Substitutions in an antibody Fv against a Streptomyces MarR family protein

The target was a MarR family protein from Streptomyces: MSTEQVGTLIHDTELLASCRVVGVHMLLCPQPQTAVQLSKDLGMDRLTVTNALKTLEPRGLVSKDQNGLWIGKPSEPAE

The starting Fv, numbered sequentially along each chain, was: VH: EVKLVESGGGLVAPGGSLKLSCAASGFKVDDYFFSWVRQTPEKRLEWVAYIEDDGDPTYYPDTVKGRFTISRDNAKNTLYLQMSSLKSEDTAIYYCIRWESGKSYWGQGTTLTVSS VL: DVLMTQTPLSLPVSLGDQASISCRSSQTLLDKYGFTYLEWYLQKPGQSPKLLIYRVSNRASGVPDRFSGSGSGTDFTLKISRVEAEDLGVYYCFQRSSKPYTFGGGTKLEIK

None of these binders was made or tested, so all structures and binding effects are predictions.

The first candidate, VH Phe33Met + VL Tyr33His, was predicted to bind better than the starting Fv. VH Met33 kept the contact with target Gly68 and traded target Thr34 for Leu69, which VH Ser101 now reached too. VL His33 still lay against target Asp65 and Ile71 but lost Ser63. Flexible methionine may have suited the nonpolar leucine, though neither substitution was tried alone. This became the working design.

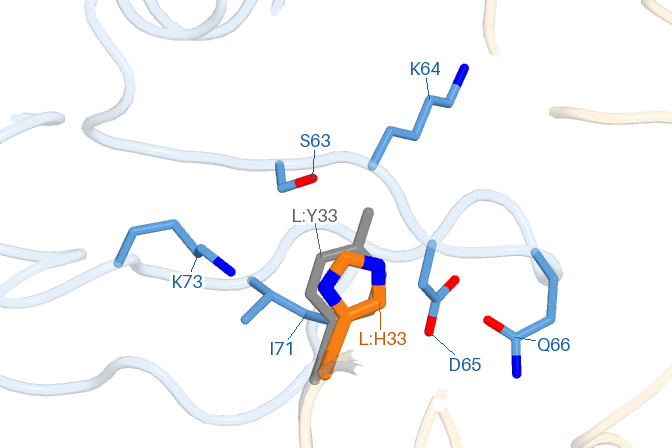
VL Tyr33His near target Ser63, Asp65 and Ile71, with the old side chain gray, the new one orange and target residues blue. These views use one predicted model apiece and draw its polar contacts as dashes; the text follows the consensus of the predictions, so the two can differ.

VH Tyr32Arg + VH Ser101Thr, compared with the working design, was predicted to reduce affinity. VH Tyr32 had rested on target Val36 and hydrogen-bonded to Lys40, whereas arginine did neither and put a positive charge beside that lysine. VH Thr101 lost serine's hydrogen bond to the target Pro32 backbone and its contact with Leu69. Repulsion and lost contacts could both have contributed.

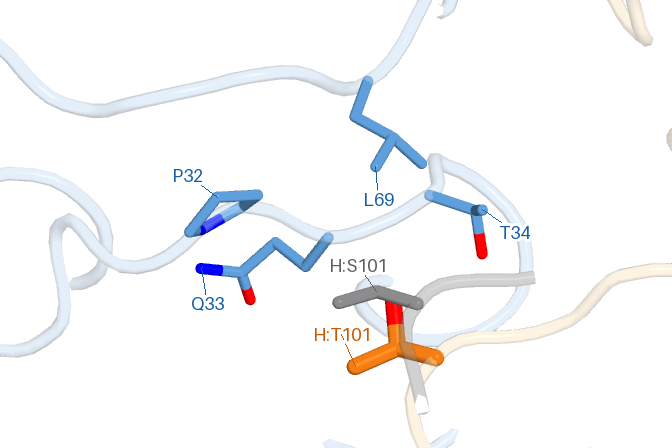
VH Ser101Thr near target Pro32 and Leu69.

Basically, VH Met33Lys + VL Tyr37Asn pushed predicted binding sharply downward. VL Tyr37 had covered target Pro32, Asp65 and Leu69 while hydrogen-bonding to Asp65, and the short asparagine hardly reached the surface. VH Lys33 exchanged methionine's packing for a hydrogen bond to the target Gly68 backbone, and VH Glu52 lost its salt bridge to target Lys64. New contacts elsewhere apparently could not compensate.

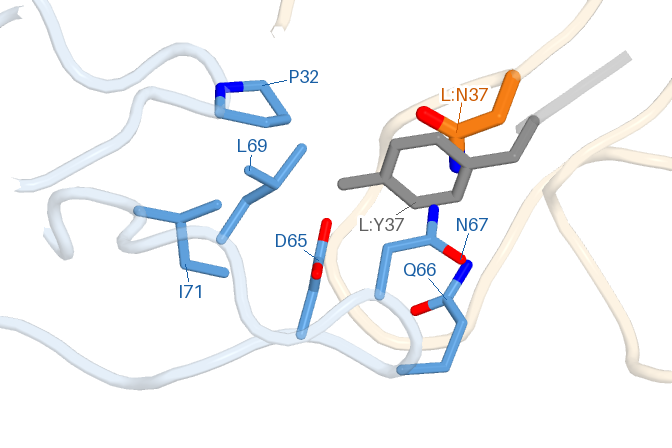
VL Tyr37Asn near target Pro32, Asp65 and Leu69.

Against the working design, VH Asp31His + VH Tyr32Leu came out worse in the prediction. Histidine still touched target Arg46 but gave up aspartate's salt bridge to it and the contact with Val36. Leucine stayed against target Val36 but had no hydroxyl for Lys40. Packing alone seemed a poor replacement for these polar interactions.

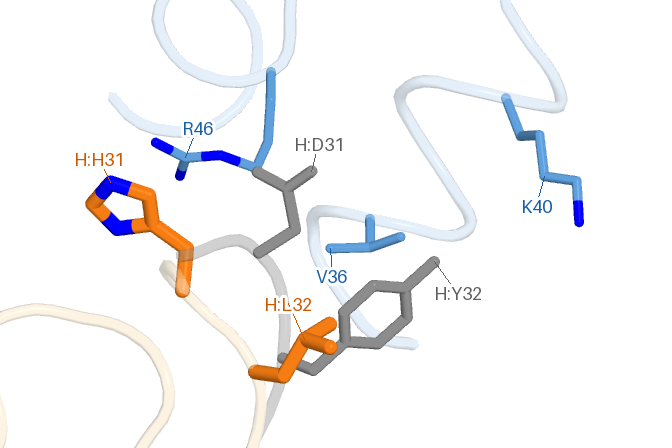
VH Asp31His + VH Tyr32Leu near target Val36, Lys40 and Arg46.

VH Tyr32Trp + VL Ser97Ala was expected to lower affinity relative to the working design. Tryptophan kept target Val36 but lost the Lys40 hydrogen bond, while alanine preserved the backbone bond to target Gln66. VH Ser101 and VL Tyr37 also came off target Leu69. Every VH Tyr32 replacement so far had lost the lysine bond, suggesting that it mattered, although each came with a second substitution.

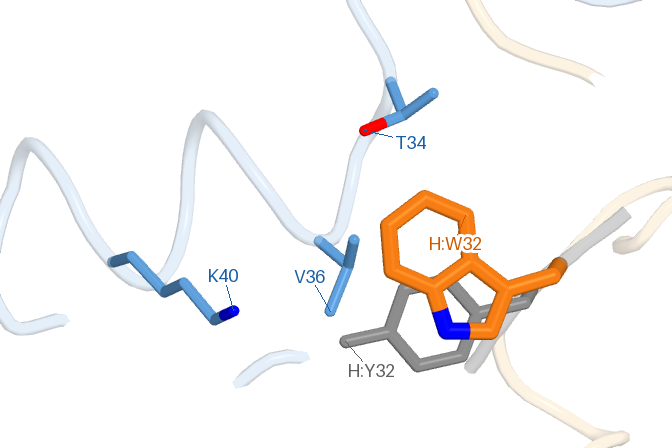
VH Tyr32Trp near target Val36 and Lys40.

In short, VL Asp31His + VL Tyr37Ile drove modelled binding far down. Histidine kept the hydrogen bond to target Gln66 and removed a negative charge near Asp65, which looked harmless. Isoleucine, however, lost tyrosine's packing and its hydrogen bond to target Asp65, making it the likelier cause.

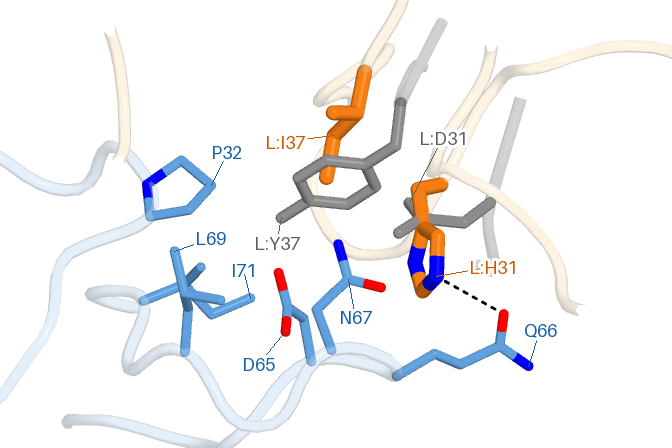
VL Asp31His + VL Tyr37Ile near target Pro32, Asp65 and Gln66.

For VH Asp30Glu + VL Phe35Tyr versus the working design, the prediction was better binding. Either acid only grazed target Arg46, and either ring sat against target Gln31, Pro32 and Ile71, so the contacts did not explain the gain. Both substitutions were carried forward.

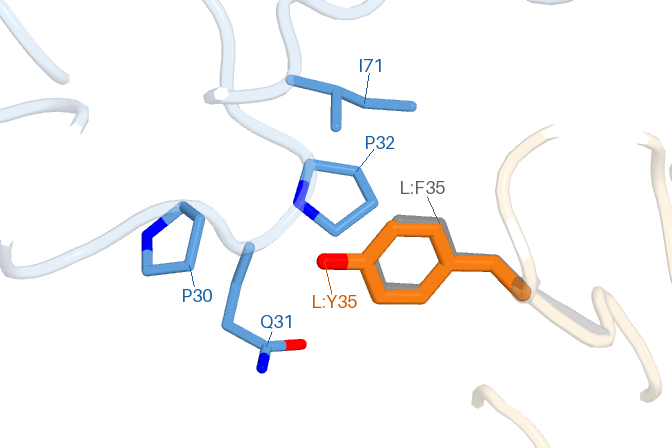
VL Phe35Tyr near target Gln31, Pro32 and Ile71.

VL Tyr35Phe + VL Tyr101His, compared with the new working design, was predicted to preserve affinity. The restored phenylalanine packed as tyrosine had. Histidine kept a hydrogen bond to target Asn67 but lost one to the Gln66 backbone, while VH Trp99 gained contacts with target Asn67 and Leu69, perhaps offsetting that. The working design stayed unchanged.

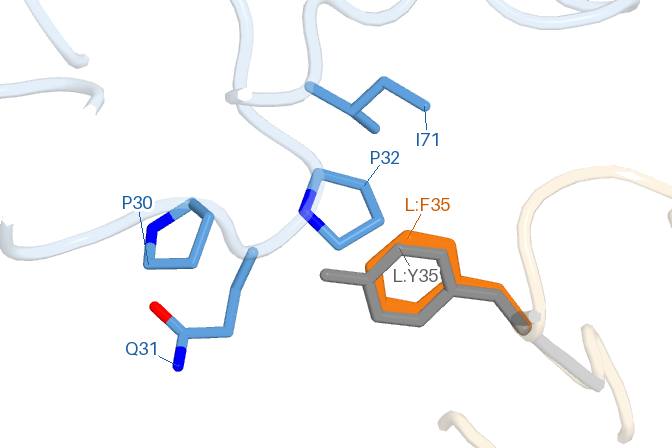
VL Tyr35Phe near target Gln31, Pro32 and Ile71.

Basically, VH Lys103Tyr + VL Tyr37Arg sent predicted binding downward. VH Lys103 had only brushed target Gln37, and its replacement found no lasting partner. VL Arg37 formed a salt bridge with target Asp65 but lost the ring's packing against Pro32, Asp65 and Leu69. A complementary charge was apparently not enough here.

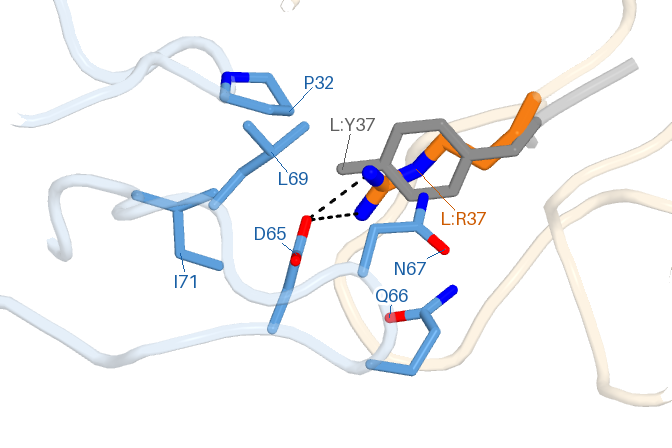
VL Tyr37Arg near target Pro32, Asp65 and Leu69.

Set against the working design, VL Arg96Ala + VL Tyr101Asn was computed to bind better. Alanine retained the backbone hydrogen bond to target Asn67, while asparagine gave up tyrosine's bonds to target Gln66 and Asn67. Meanwhile VH Glu52 and VH Trp99 gained packing against target Asn67. The smaller side chains may have let that loop settle against VH. The pair joined the working design.

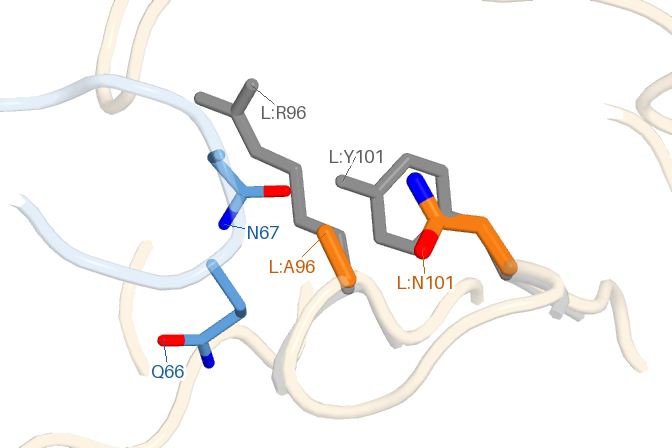
VL Arg96Ala + VL Tyr101Asn near target Gln66 and Asn67.

VH Tyr50Asp + VL Tyr37Leu was predicted to reduce affinity from that new level. VH Tyr50 had lain against target Asn67 and hydrogen-bonded to its backbone, but aspartate made no stable contact. Leucine only skimmed target Pro32 and Asp65. Each position lost a ring and a hydrogen bond, so either could have been responsible.

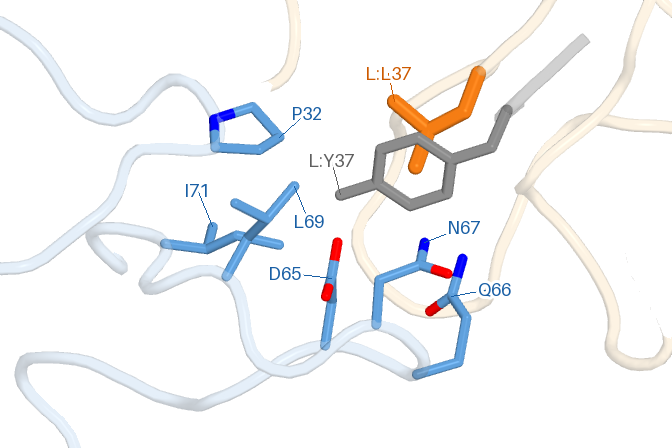
VL Tyr37Leu near target Pro32, Asp65 and Leu69.

In effect, VH Met33Asn + VH Glu52Ile left predicted binding about where it was. Asparagine replaced packing against target Thr34, Gly68 and Leu69 with a hydrogen bond to the Asn67 backbone. Isoleucine kept glutamate's contacts with target Asn67 and Gly68 without its Lys64 salt bridge, which was perhaps dispensable or compensated. Neither was kept.

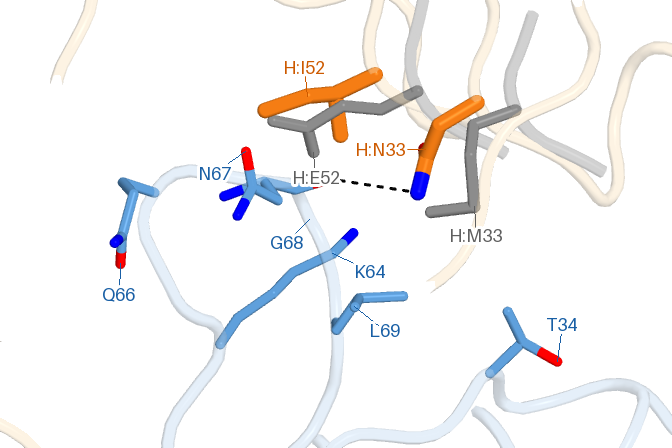
VH Met33Asn + VH Glu52Ile near target Lys64, Asn67 and Gly68.

For VH Asp53Val + VL Tyr35Ser versus the working design, computed binding was roughly equivalent. Valine lost a salt bridge to target Arg46, and serine lost most of the ring's contact with target Gln31, Pro32 and Ile71. New hydrogen bonds, from VL His33 to target Ser63 and VL Lys99 to the target Gln66 backbone, may have balanced this. The pair was not adopted.

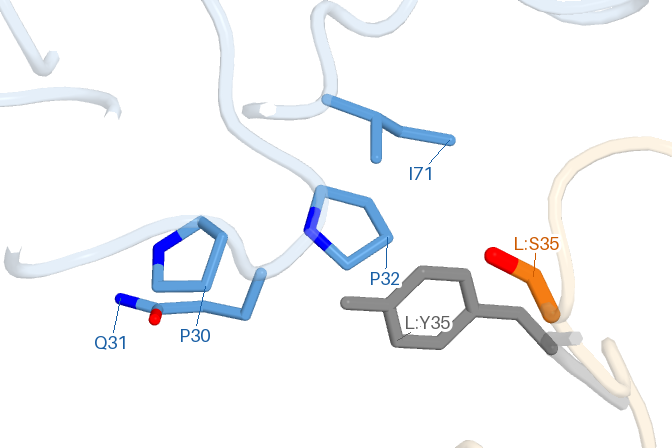
VL Tyr35Ser near target Gln31, Pro32 and Ile71.

VH Ser101Thr + VL Ser97Glu was expected to maintain the working design's affinity. Threonine packed against target Pro32 and Leu69, where serine had made only glancing contact with the leucine. Glutamate added a side-chain hydrogen bond to target Gln66 alongside the backbone one. The extra contacts brought no clear predicted gain, and the working design stood.

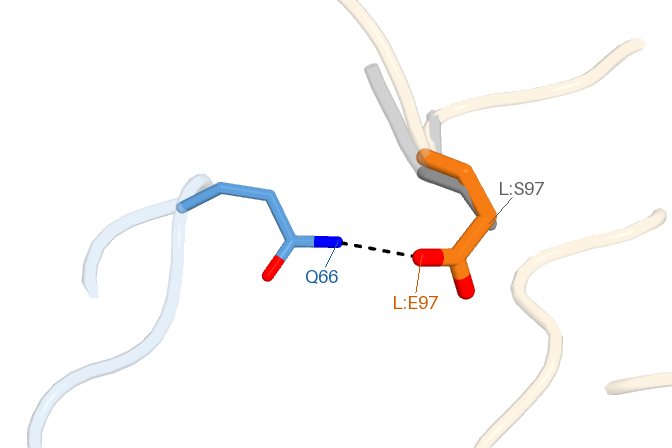
VL Ser97Glu near target Gln66.

Put simply, VL Asp31Trp + VL Tyr37Leu pushed modelled binding down. Tryptophan removed the negative charge near target Asp65, packed against Asp65 and Ile71, and still hydrogen-bonded to Gln66. Leucine again lost tyrosine's packing and hydrogen bond, and VL His33 came away from target Asp65. Those losses plausibly outweighed the additions.

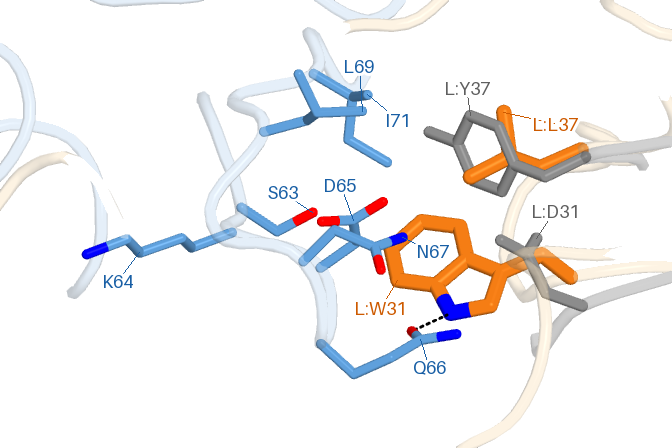
VL Asp31Trp + VL Tyr37Leu near target Asp65, Gln66 and Ile71.

Against the working design, VH Tyr59His + VL Tyr37Gln came out about equal in the prediction. Both residues at VH position 59 scarcely reached target Gln66. Glutamine lost tyrosine's hydrogen bond to target Asp65 and touched the surrounding patch only lightly, so the contacts did not explain why it was tolerated. Neither substitution was retained.

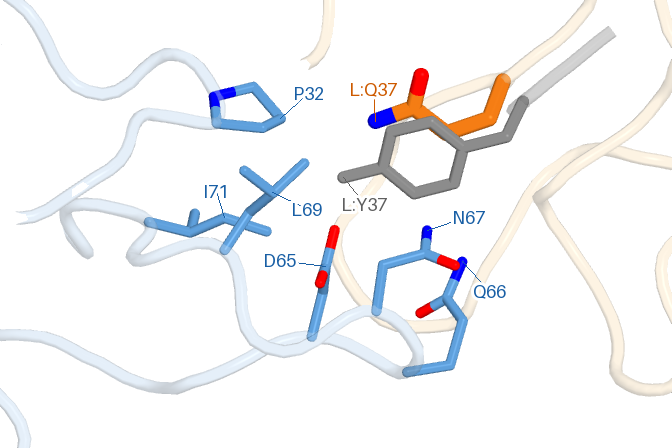
VL Tyr37Gln near target Pro32, Asp65 and Leu69.

The best design overall carried VH Asp30Glu + VH Phe33Met + VL Tyr33His + VL Phe35Tyr + VL Arg96Ala + VL Tyr101Asn. It was predicted to bind far better than the start, with a confidently modelled interface. Its sequence was: VH: EVKLVESGGGLVAPGGSLKLSCAASGFKVEDYMFSWVRQTPEKRLEWVAYIEDDGDPTYYPDTVKGRFTISRDNAKNTLYLQMSSLKSEDTAIYYCIRWESGKSYWGQGTTLTVSS VL: DVLMTQTPLSLPVSLGDQASISCRSSQTLLDKHGYTYLEWYLQKPGQSPKLLIYRVSNRASGVPDRFSGSGSGTDFTLKISRVEAEDLGVYYCFQASSKPNTFGGGTKLEIK

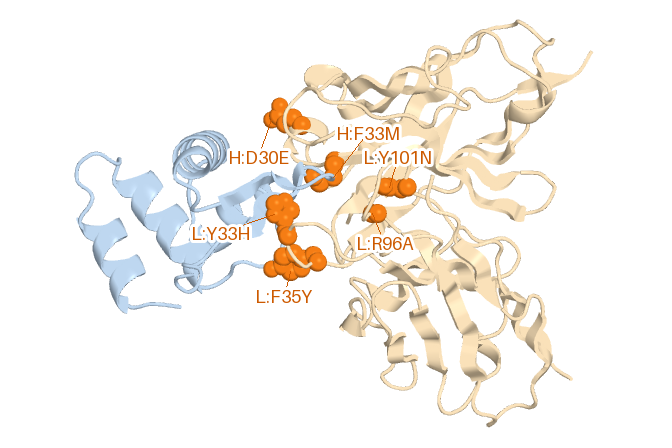
The final complex, with the target pale blue, the binder pale orange and side chains that differ from the start as orange spheres.

For this target, the predictions favored tyrosine at VL position 37, with its ring against target Pro32 and Leu69 and a hydrogen bond to Asp65. They also favored VH Tyr32, spanning target Val36 and Lys40. Thinner evidence supported an acid at VH position 31 facing target Arg46, and VH Tyr50 against target Asn67. Since all substitutions came in pairs, these assignments remain inferences.

Around target Gln66 to Leu69, the predictions favored smaller side chains at VL positions 96 and 101 together, and VH Met33 in combination with VL His33. The ring at VL position 35 and the acids at VH positions 52 and 53 appeared replaceable. The things to avoid, as modelled, were a positive charge beside target Lys40, loss of the hydrogen bond to that lysine, and asparagine, isoleucine, leucine or arginine at VL position 37, where only the candidate with glutamine held level.